# Design review: a nanobody against a truncated hemoglobin

The starting design was a 122-residue nanobody that set all three CDR loops against a largely helical face of the group 1 truncated hemoglobin from an Oxalobacteraceae bacterium. All structures and binding outcomes here were predicted by computer, not measured.

Target: MPSAIEQTIFDQYGGIPVVTEIVRDFYKRVMRRPNLRRYFLNVDVDHLIQHQIAFVSIAMGRMPHHYVGRNMRAAHQGRGITGASFNLMLELLSDTLNAHGFAENDVLQVLANVSTYKSQIVER

Starting design: DVQLVESGGGSVQAGGSLRLSCAASGRDLFLLVIAWFRQAPGKEREFVVAIRINDGATSYADSVKGRFTISVDNAKDTVYLQMNSLKPEDTAVYYCAAEDLLFYGGPRYQYWGLGTQVTVSS

Predicted complex (target, then binder):
């Protein structure tokens, strides 16, 4: 059965203002981990935040996942992201969503959606 | 791919107004920053204004603040540039450009229209 509400998670939790808070908090949590922080040295933080807001919005159902394909692989080519680092990022995203009051099923759905891009992001 | 088609250019006397349109297709505007650039003969292409569609944040070049207003009609996937109090120095080819917010690397504005001429006579 689909969820009791056919609205997207994005809409249910308040759209861009909420996604922005989640992404900023997620970024802080990522930067506390030296093994993740190294992927983001010398990046334009504002640009990265805007990319992450767009990506998380899609993961929360704002629009179909097929919009992500080509751009996701191109954006991550050459960064050397490992499966272990990807999984740690998922764990931190889960922690962030929980801290912001997302229901368990909604957290699991967002993580499942992000996980569909693992093969496009992980190189090692 | 994103396709951008400008329209609304033309000739007008100084002090007049024009409204440019940029019709976008191939991508939900939510994922885009839409910008206007312009290029006068013999000069470098310069930034005029941008709008980030998902939150409405705008940025204007100092030379156009107070005279130009960017807006969006999401139902028509169209961005408008209202140009008031036009000056001869606003004469240029105006280009609509788009940045795909999911693209993380390389040049910012990945998609460009062919441009529309604006001529402001004294």
């Amino acid at each position: 059965m689909p969820s009791a509400i056919e609205q997207t998670i994005f809409d249910q939790y308040g759209g861009i203002p909420v996604v922005t808070e989640i992404v900023r908090d997620f970024y802080k949590r990522v930067m506390r981990r030296p093994n993740l922080r190294r992927y983001f040295l010398n990046v334009d933080v504002d640009h990265l935040i805007q990319h992450q807001i767009a990506f998380v919005s899609i993961a929360m159902g704002r629009m179909p996942h097929h919009y992500v394909g080509r751009n996701m692989r191109a954006a991550h080519q050459g960064r050397g992201i490992t499966g272990a680092s990807f999984n740690l990022m998922l764990e931190l995203l889960s922690d962030t969503l929980n801290a912001h009051g997302f229901a368990e099923n909604d957290v699991l759905q967002v993580l499942a959606n992000v996980s569909t891009y693992k093969s496009q992001i992980v190189e090692r | 791919d994103v396709q951008l088609v400008e329209s609304g250019g033309g000739s007008v006397q100084a002090g007049g107004s024009l409204r440019l349109s940029c019709a976008a297709s191939g991508r939900d505007l939510f994922l885009l920053v839409i910008a206007w650039f312009r290029q006068a003969p013999g000069k470098e292409r310069e930034f005029v204004v941008a709008i980030r569609i998902n939150d409405g944040a705008t940025s204007y070049a100092d030379s156009v603040k107070g005279r130009f207003t960017i807006s969006v009609d999401n139902a028509k996937d169209t961005v408008y540039l209202q140009m008031n109090s036009l000056k001869p120095e606003d004469t240029a080819v105006y280009y609509c450009a788009a940045e795909d917010l999911l693209f993380y690397g390389g040049p910012r504005y990945q998609y460009w229209g062919l441009g529309t001429q604006v001529t402001v006579s004294s």

Numbering is sequential along each chain and follows no antibody scheme. In CDR1, Phe30 and Leu31 covered a mostly hydrophobic patch around target Met63, while Asp28 paired with target Arg62. CDR2 reached target Ile16 and Gln50. CDR3 made backbone hydrogen bonds to target His51 and placed Leu102 among nonpolar side chains.

## 1. Asn54→Met

Asn54, in CDR2, rested against target Ile16. After the swap, the binder was predicted to hold on about as tightly as the starting design, which remained the running best. Methionine also reached target Gln50, Ile53 and Ala54, but the wider contact brought no evident benefit.

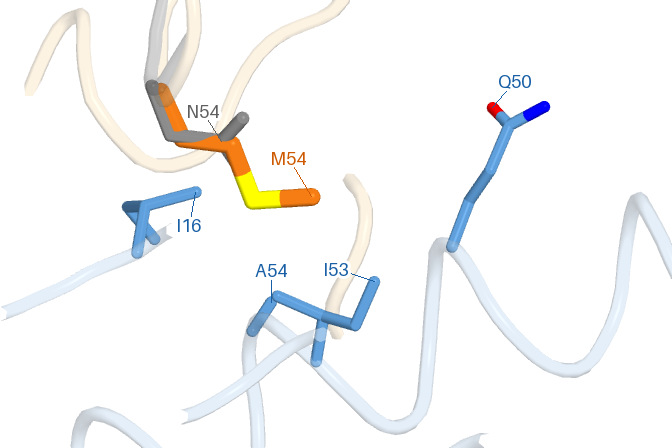
Asn54→Met, with the old side chain gray, the new one orange, and target Ile16, Gln50, Ile53 and Ala54 blue. Dashes in these pictures mark polar contacts in a single prediction; the description keeps to bonds found in a majority of the models.

## 2. Phe30→Ile and Tyr111→Phe

Phe30 touched target Phe10, Ile16, Ser57, Arg62 and Met63, while Tyr111 in CDR3 had no lasting contact. Against the running best, this variant ranked far lower for predicted binding. It could not be placed reliably. Isoleucine may have been too small for the patch, though neither swap was tested alone.

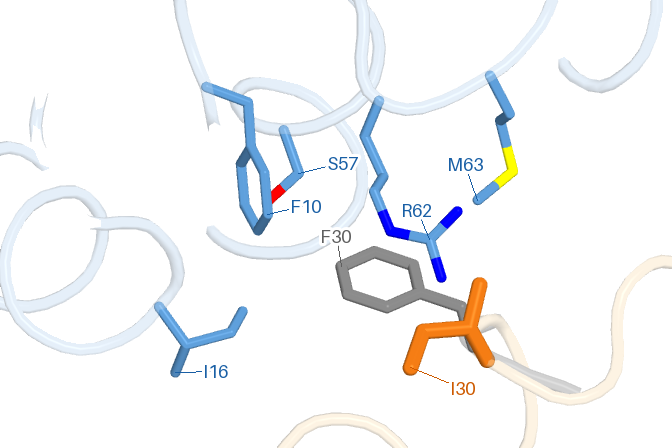
Phe30→Ile, overlaid on the earlier pose, near target Phe10, Ile16 and Met63.

## 3. Asp28→Trp

Asp28 formed a salt bridge with target Arg62 and leaned on target Met63. The swap brought a large loss in predicted affinity. No dependable pose emerged, perhaps because the charge pair was gone or the bulky ring did not fit.

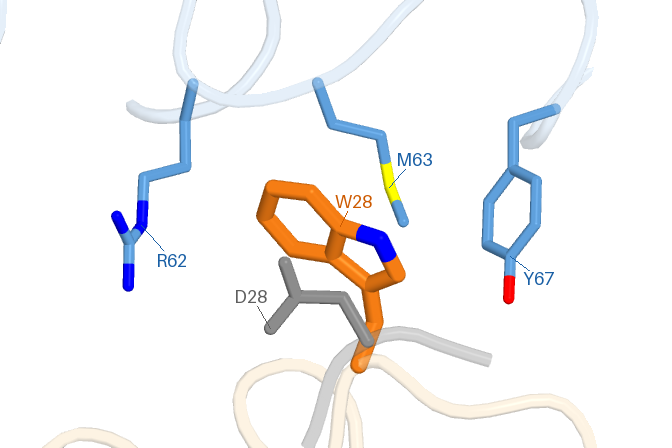
Asp28→Trp beside target Arg62, Met63 and Tyr67.

## 4. Leu102→Val

Leu102 nestled among target Ala54, Phe55, Ile58, Tyr67 and Val68, its backbone bonded to target His51. With valine, the binder was predicted to hold on more loosely than the running best. Its placement was uncertain, but the shorter side chain probably filled this hydrophobic site less well.

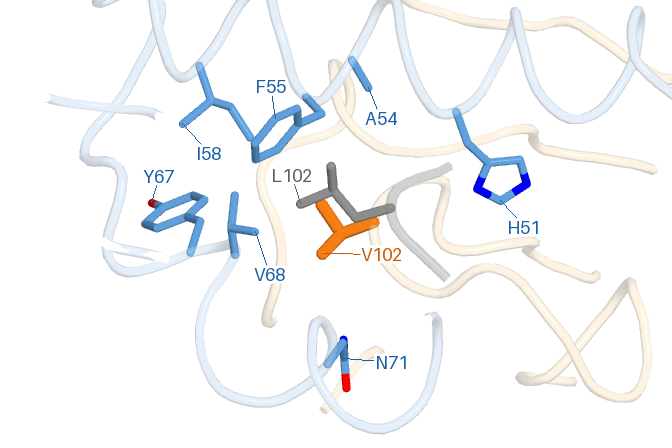
Leu102→Val among target Phe55, Ile58, Tyr67 and Val68.

## 5. Phe30→Trp

Phe30 spanned the target patch from Phe10 and Ile16 to Met63. The tryptophan variant ranked higher for predicted binding and became the running best. Trp30 touched the same residues except target Phe10, so new partners did not explain the gain. The broader ring may have covered the surface more fully.

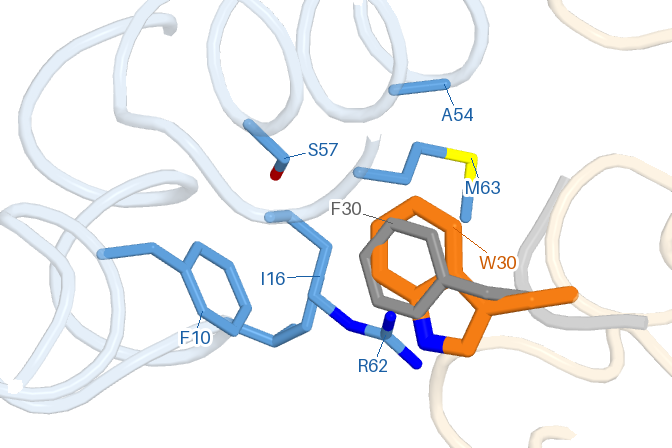
Phe30→Trp against target Phe10, Ile16, Ser57, Arg62 and Met63.

## 6. Arg108→His

In the running best, Arg108 of CDR3 lay against target His47 and hydrogen-bonded to it. Predicted affinity fell steeply with the swap. The model found no convincing arrangement; histidine, shorter and mostly neutral, probably could not replace arginine's reach.

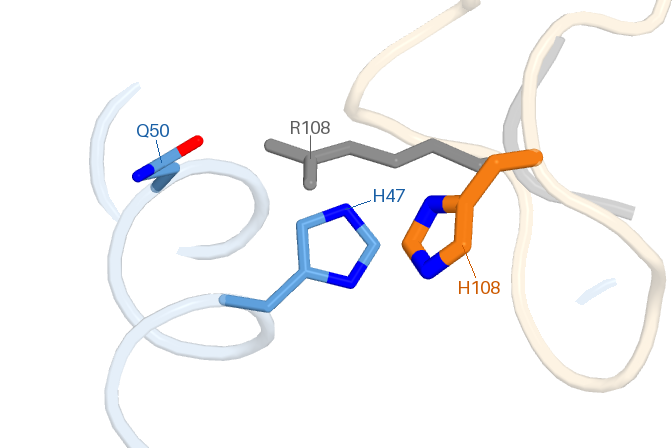
Arg108→His, overlaid on the earlier pose, near target His47 and Gln50.

## 7. Leu101→Asp and Tyr104→Trp

In CDR3, Leu101 touched target Gln50, His51 and Ala54, with a backbone bond to that histidine. Tyr104 met target His47, Leu48, His51 and Arg79. After both swaps, the predicted hold was far looser than the running best's, and the pose was unresolved. Burying a carboxylate could be costly, but this variant alone could not assign blame.

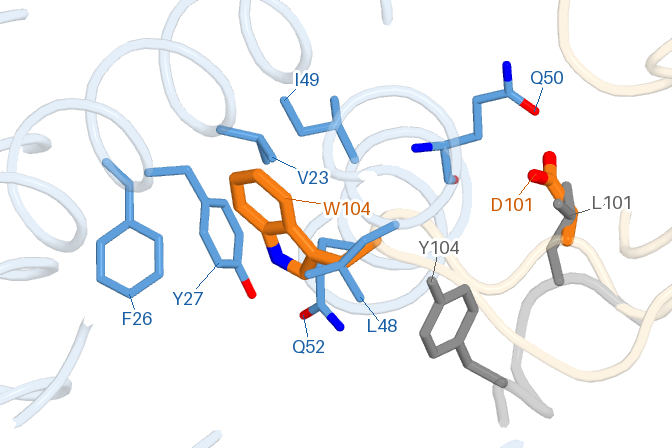
Leu101→Asp and Tyr104→Trp, overlaid on the earlier pose, with target Phe26, Tyr27, Leu48 and Gln50.

## 8. Asn54→Tyr and Leu101→Asp

Asn54 touched target Ile16, and Leu101 lay over target Gln50, His51 and Ala54. Compared with the running best, the variant ranked far lower for predicted binding. Again there was no reliable pose, and suspicion fell on Asp101, shared with the previous variant.

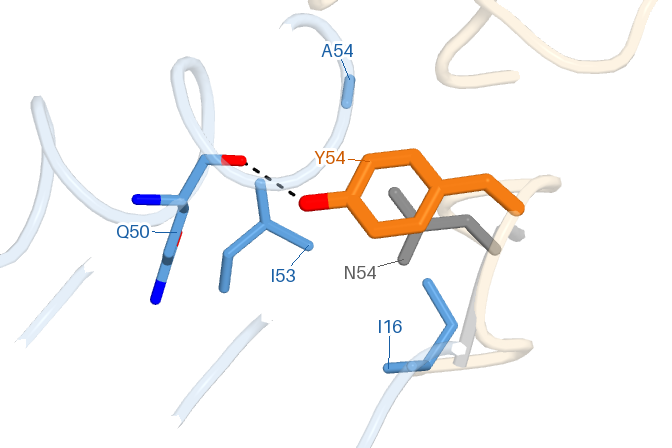
Asn54→Tyr near target Ile16, Gln50, Ile53 and Ala54.

## 9. Asn54→Tyr and Phe103→Leu

Asn54 met only target Ile16, while Phe103 in CDR3 touched target Ala74. The pair gave a gain in predicted affinity and joined Trp30 in the running best. Tyr54 kept target Ile16, added target Ile53 and hydrogen-bonded to the backbone of target Gln50. Leu103 met target Asn71. Tyrosine's ring and hydroxyl plausibly suited this partly polar site, though either swap could have contributed.

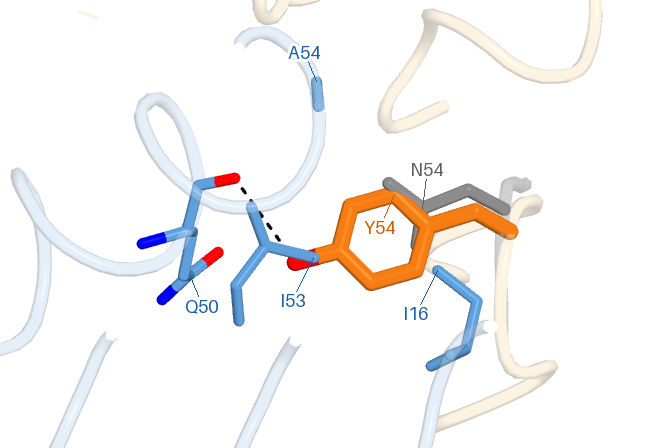
Asn54→Tyr with target Ile16, Gln50 and Ile53.

## 10. Arg52→Lys and Arg108→Lys

Arg52 in CDR2 hydrogen-bonded to target Gln50, as Arg108 did to target His47. With two lysines, the binder was expected to hold on more loosely than the running best. Each still touched its partner but lost the hydrogen bond, suggesting that positive charge could not replace arginine's geometry at one or both sites.

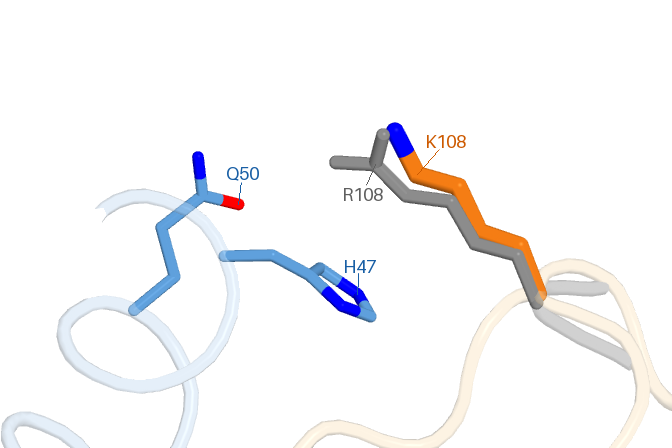
Arg108→Lys beside target His47 and Gln50.

## 11. Leu101→Phe

Leu101 sat against target Gln50 and His51. The phenylalanine variant ranked far below the running best for predicted binding. It kept those contacts and the backbone bond, and reached target Ala54, which binder Leu102 lost. The ring may have crowded its neighbour, although so small a rearrangement hardly explained the size of the drop.

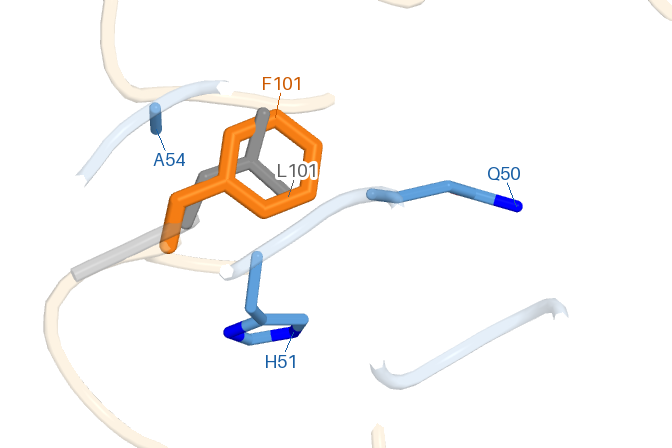
Leu101→Phe against target Gln50, His51 and Ala54.

## 12. Asp100→Glu and Leu101→Ile

Asp100 in CDR3 grazed target His51 and Asn71, while Leu101 engaged target Gln50 and His51. Together the swaps lowered predicted affinity. Glu100 brushed only target Asn71, and Ile101 kept only target Gln50. Binder Glu99 moved its hydrogen bond from target His51 to Gln50, and binder Arg27 lost its bond to target Tyr67. Although Leu102 gained a backbone bond to target His51, these conservative swaps seemed to unsettle the loop.

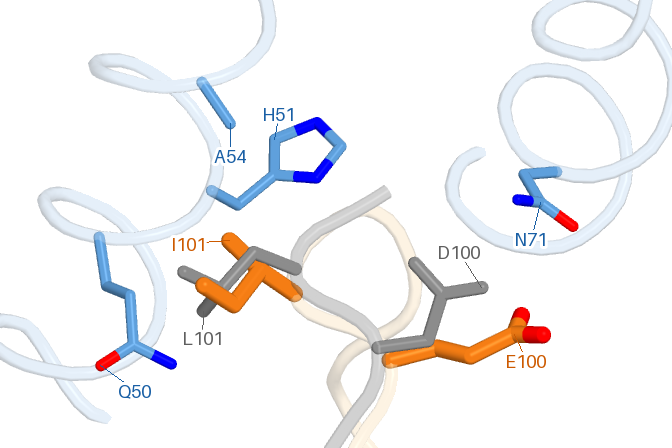
Asp100→Glu and Leu101→Ile near target Gln50, His51 and Asn71.

## 13. Tyr54→Asp

Tyr54 contacted target Ile16, Ile53 and the Gln50 backbone. After the swap, the modelled hold was far looser than the running best's. Asp54 kept only Ile16 of these target partners and formed a salt bridge with target Arg62. Binder Trp30 slipped from target Ile16 and Ser57 toward Ile58, and binder Arg27 lost its bond to target Tyr67. The new charge pair apparently could not repay those losses.

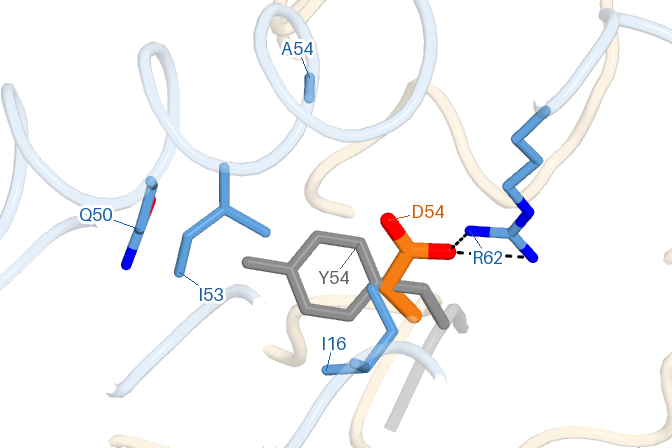
Tyr54→Asp with target Ile16, Gln50, Ile53 and Arg62.

## 14. Trp30→Glu and Leu101→Glu

Trp30 covered target Ile16, Ser57, Arg62 and Met63, and Leu101 covered target Gln50 and His51. Benchmarked against the running best, the variant ranked far lower for predicted binding. No trustworthy pose remained. Both swaps put charge where hydrophobic packing had been, and either might have sufficed.

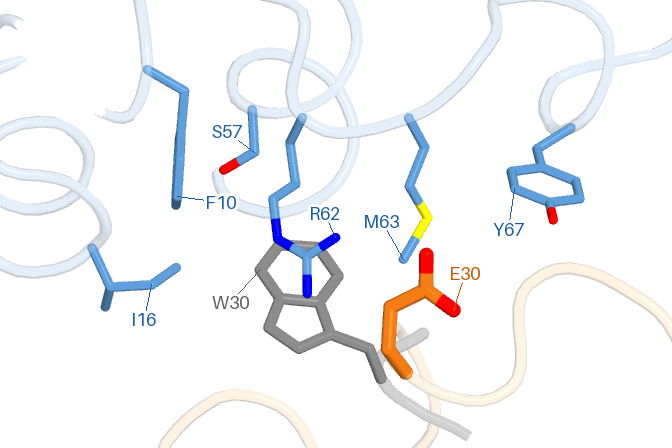
Trp30→Glu, overlaid on the earlier pose, near target Ile16, Arg62 and Met63.

## 15. Leu103→Tyr

Leu103 touched target Asn71. The swap left predicted affinity about level, and leucine stayed. Tyrosine kept that contact and binder Tyr104 picked up target His47, so position 103 appeared to accept a ring without profiting from it.

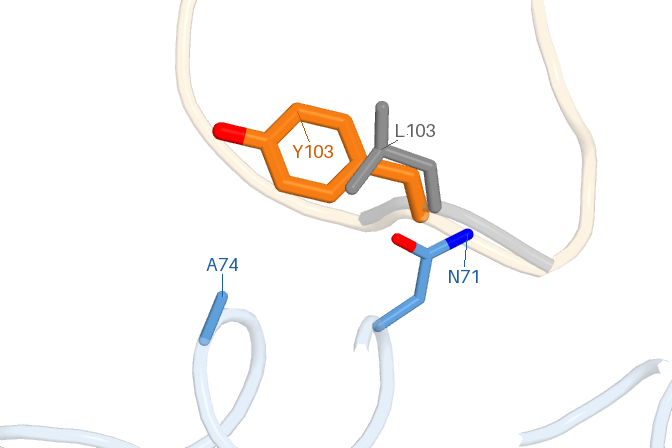
Leu103→Tyr beside target Asn71 and Ala74.

## 16. Leu101→Gly and Tyr104→Pro

Leu101 met target Gln50 and His51, and Tyr104 met target Leu48 and His51. After these swaps, the binder was predicted to hold on far more loosely than the running best. Its position was undetermined. Losing two large side chains probably removed packing, while flexible glycine and rigid proline may have reshaped CDR3.

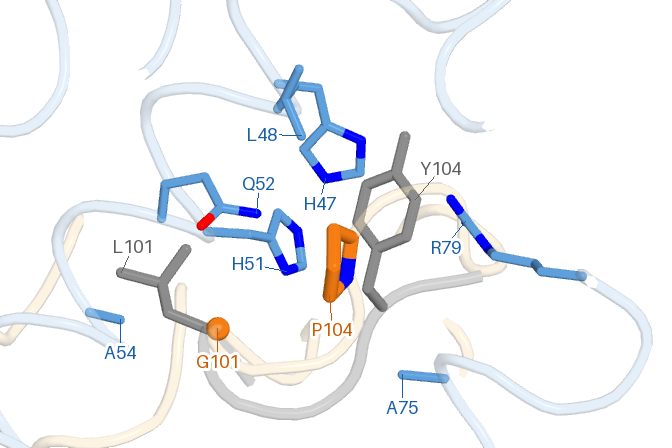
Leu101→Gly and Tyr104→Pro near target His47, Leu48, His51 and Ala54.

## 17. Tyr54→Asp and Leu102→Tyr

Tyr54 lay on target Ile16 and Ile53, and Leu102 occupied the site around target Phe55 and Ile58. The variant ranked far beneath the running best for predicted binding and had no clear pose. Asp54 had been very costly alone, so the effect of Tyr102 remained unknown.

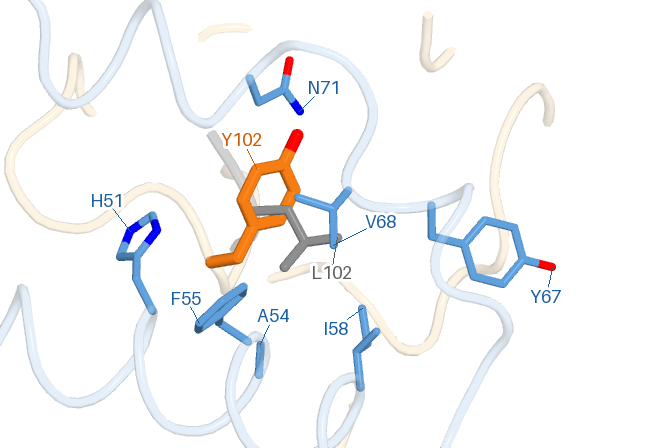
Leu102→Tyr, overlaid on the earlier pose, among target Phe55, Ile58, Tyr67 and Val68.

## 18. Gly56→Asp and Tyr104→Trp

Gly56 in CDR2 had no persistent target contact, while Tyr104 touched target Leu48 and His51. The pair raised predicted affinity and was carried forward. Trp104 kept both partners and added target His47 and Ala75, whereas Asp56 still made no steady contact. The larger ring was the likelier cause, but an indirect effect of Asp56 could not be excluded.

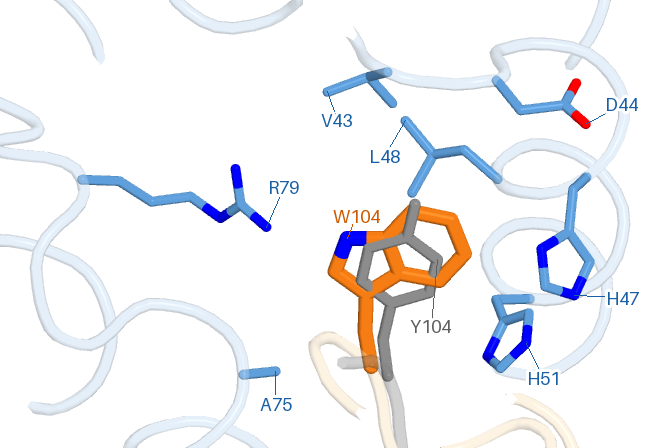
Tyr104→Trp against target His47, Leu48, His51 and Ala75.

## The overall best and what the target wants

Variant 18 was the overall best, carrying Phe30→Trp, Asn54→Tyr, Gly56→Asp, Phe103→Leu and Tyr104→Trp. It ranked far above the start for predicted binding, with a confidently modelled interface.

Final design: DVQLVESGGGSVQAGGSLRLSCAASGRDLWLLVIAWFRQAPGKEREFVVAIRIYDDATSYADSVKGRFTISVDNAKDTVYLQMNSLKPEDTAVYYCAAEDLLLWGGPRYQYWGLGTQVTVSS

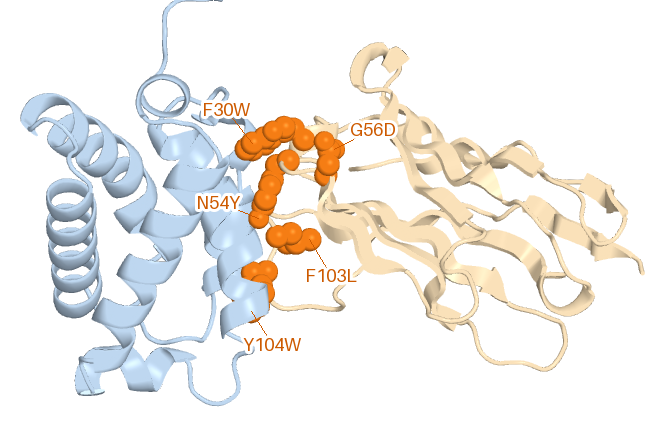
The final complex, with the target pale blue, the binder pale orange and side chains changed from the start as orange spheres.

The predictions favored broad aromatics at three binder positions: Trp30 on the patch around target Ile16 and Met63, Tyr54 beside target Ile53 and Gln50, and Trp104 against target Leu48 and His51. Only the gain from Trp30 was isolated. They also favored leucine at 101, beside target His51, and at 102, in the hydrophobic site around target Phe55. Position 103 accepted leucine or tyrosine.

Around this core, the preferred design kept hydrogen bonds from Arg52 to target Gln50, from Arg108 to target His47, and from Glu99 to target His47 and His51. It also retained Asp28, which ended up against target Tyr67.

The predictions argued against tryptophan at binder position 28, aspartate at 54, valine at 102 and shorter replacements for the interface arginines. Most consistently, they favored leaving Leu101 alone: every variant that changed it fared worse, although only phenylalanine was tested there by itself.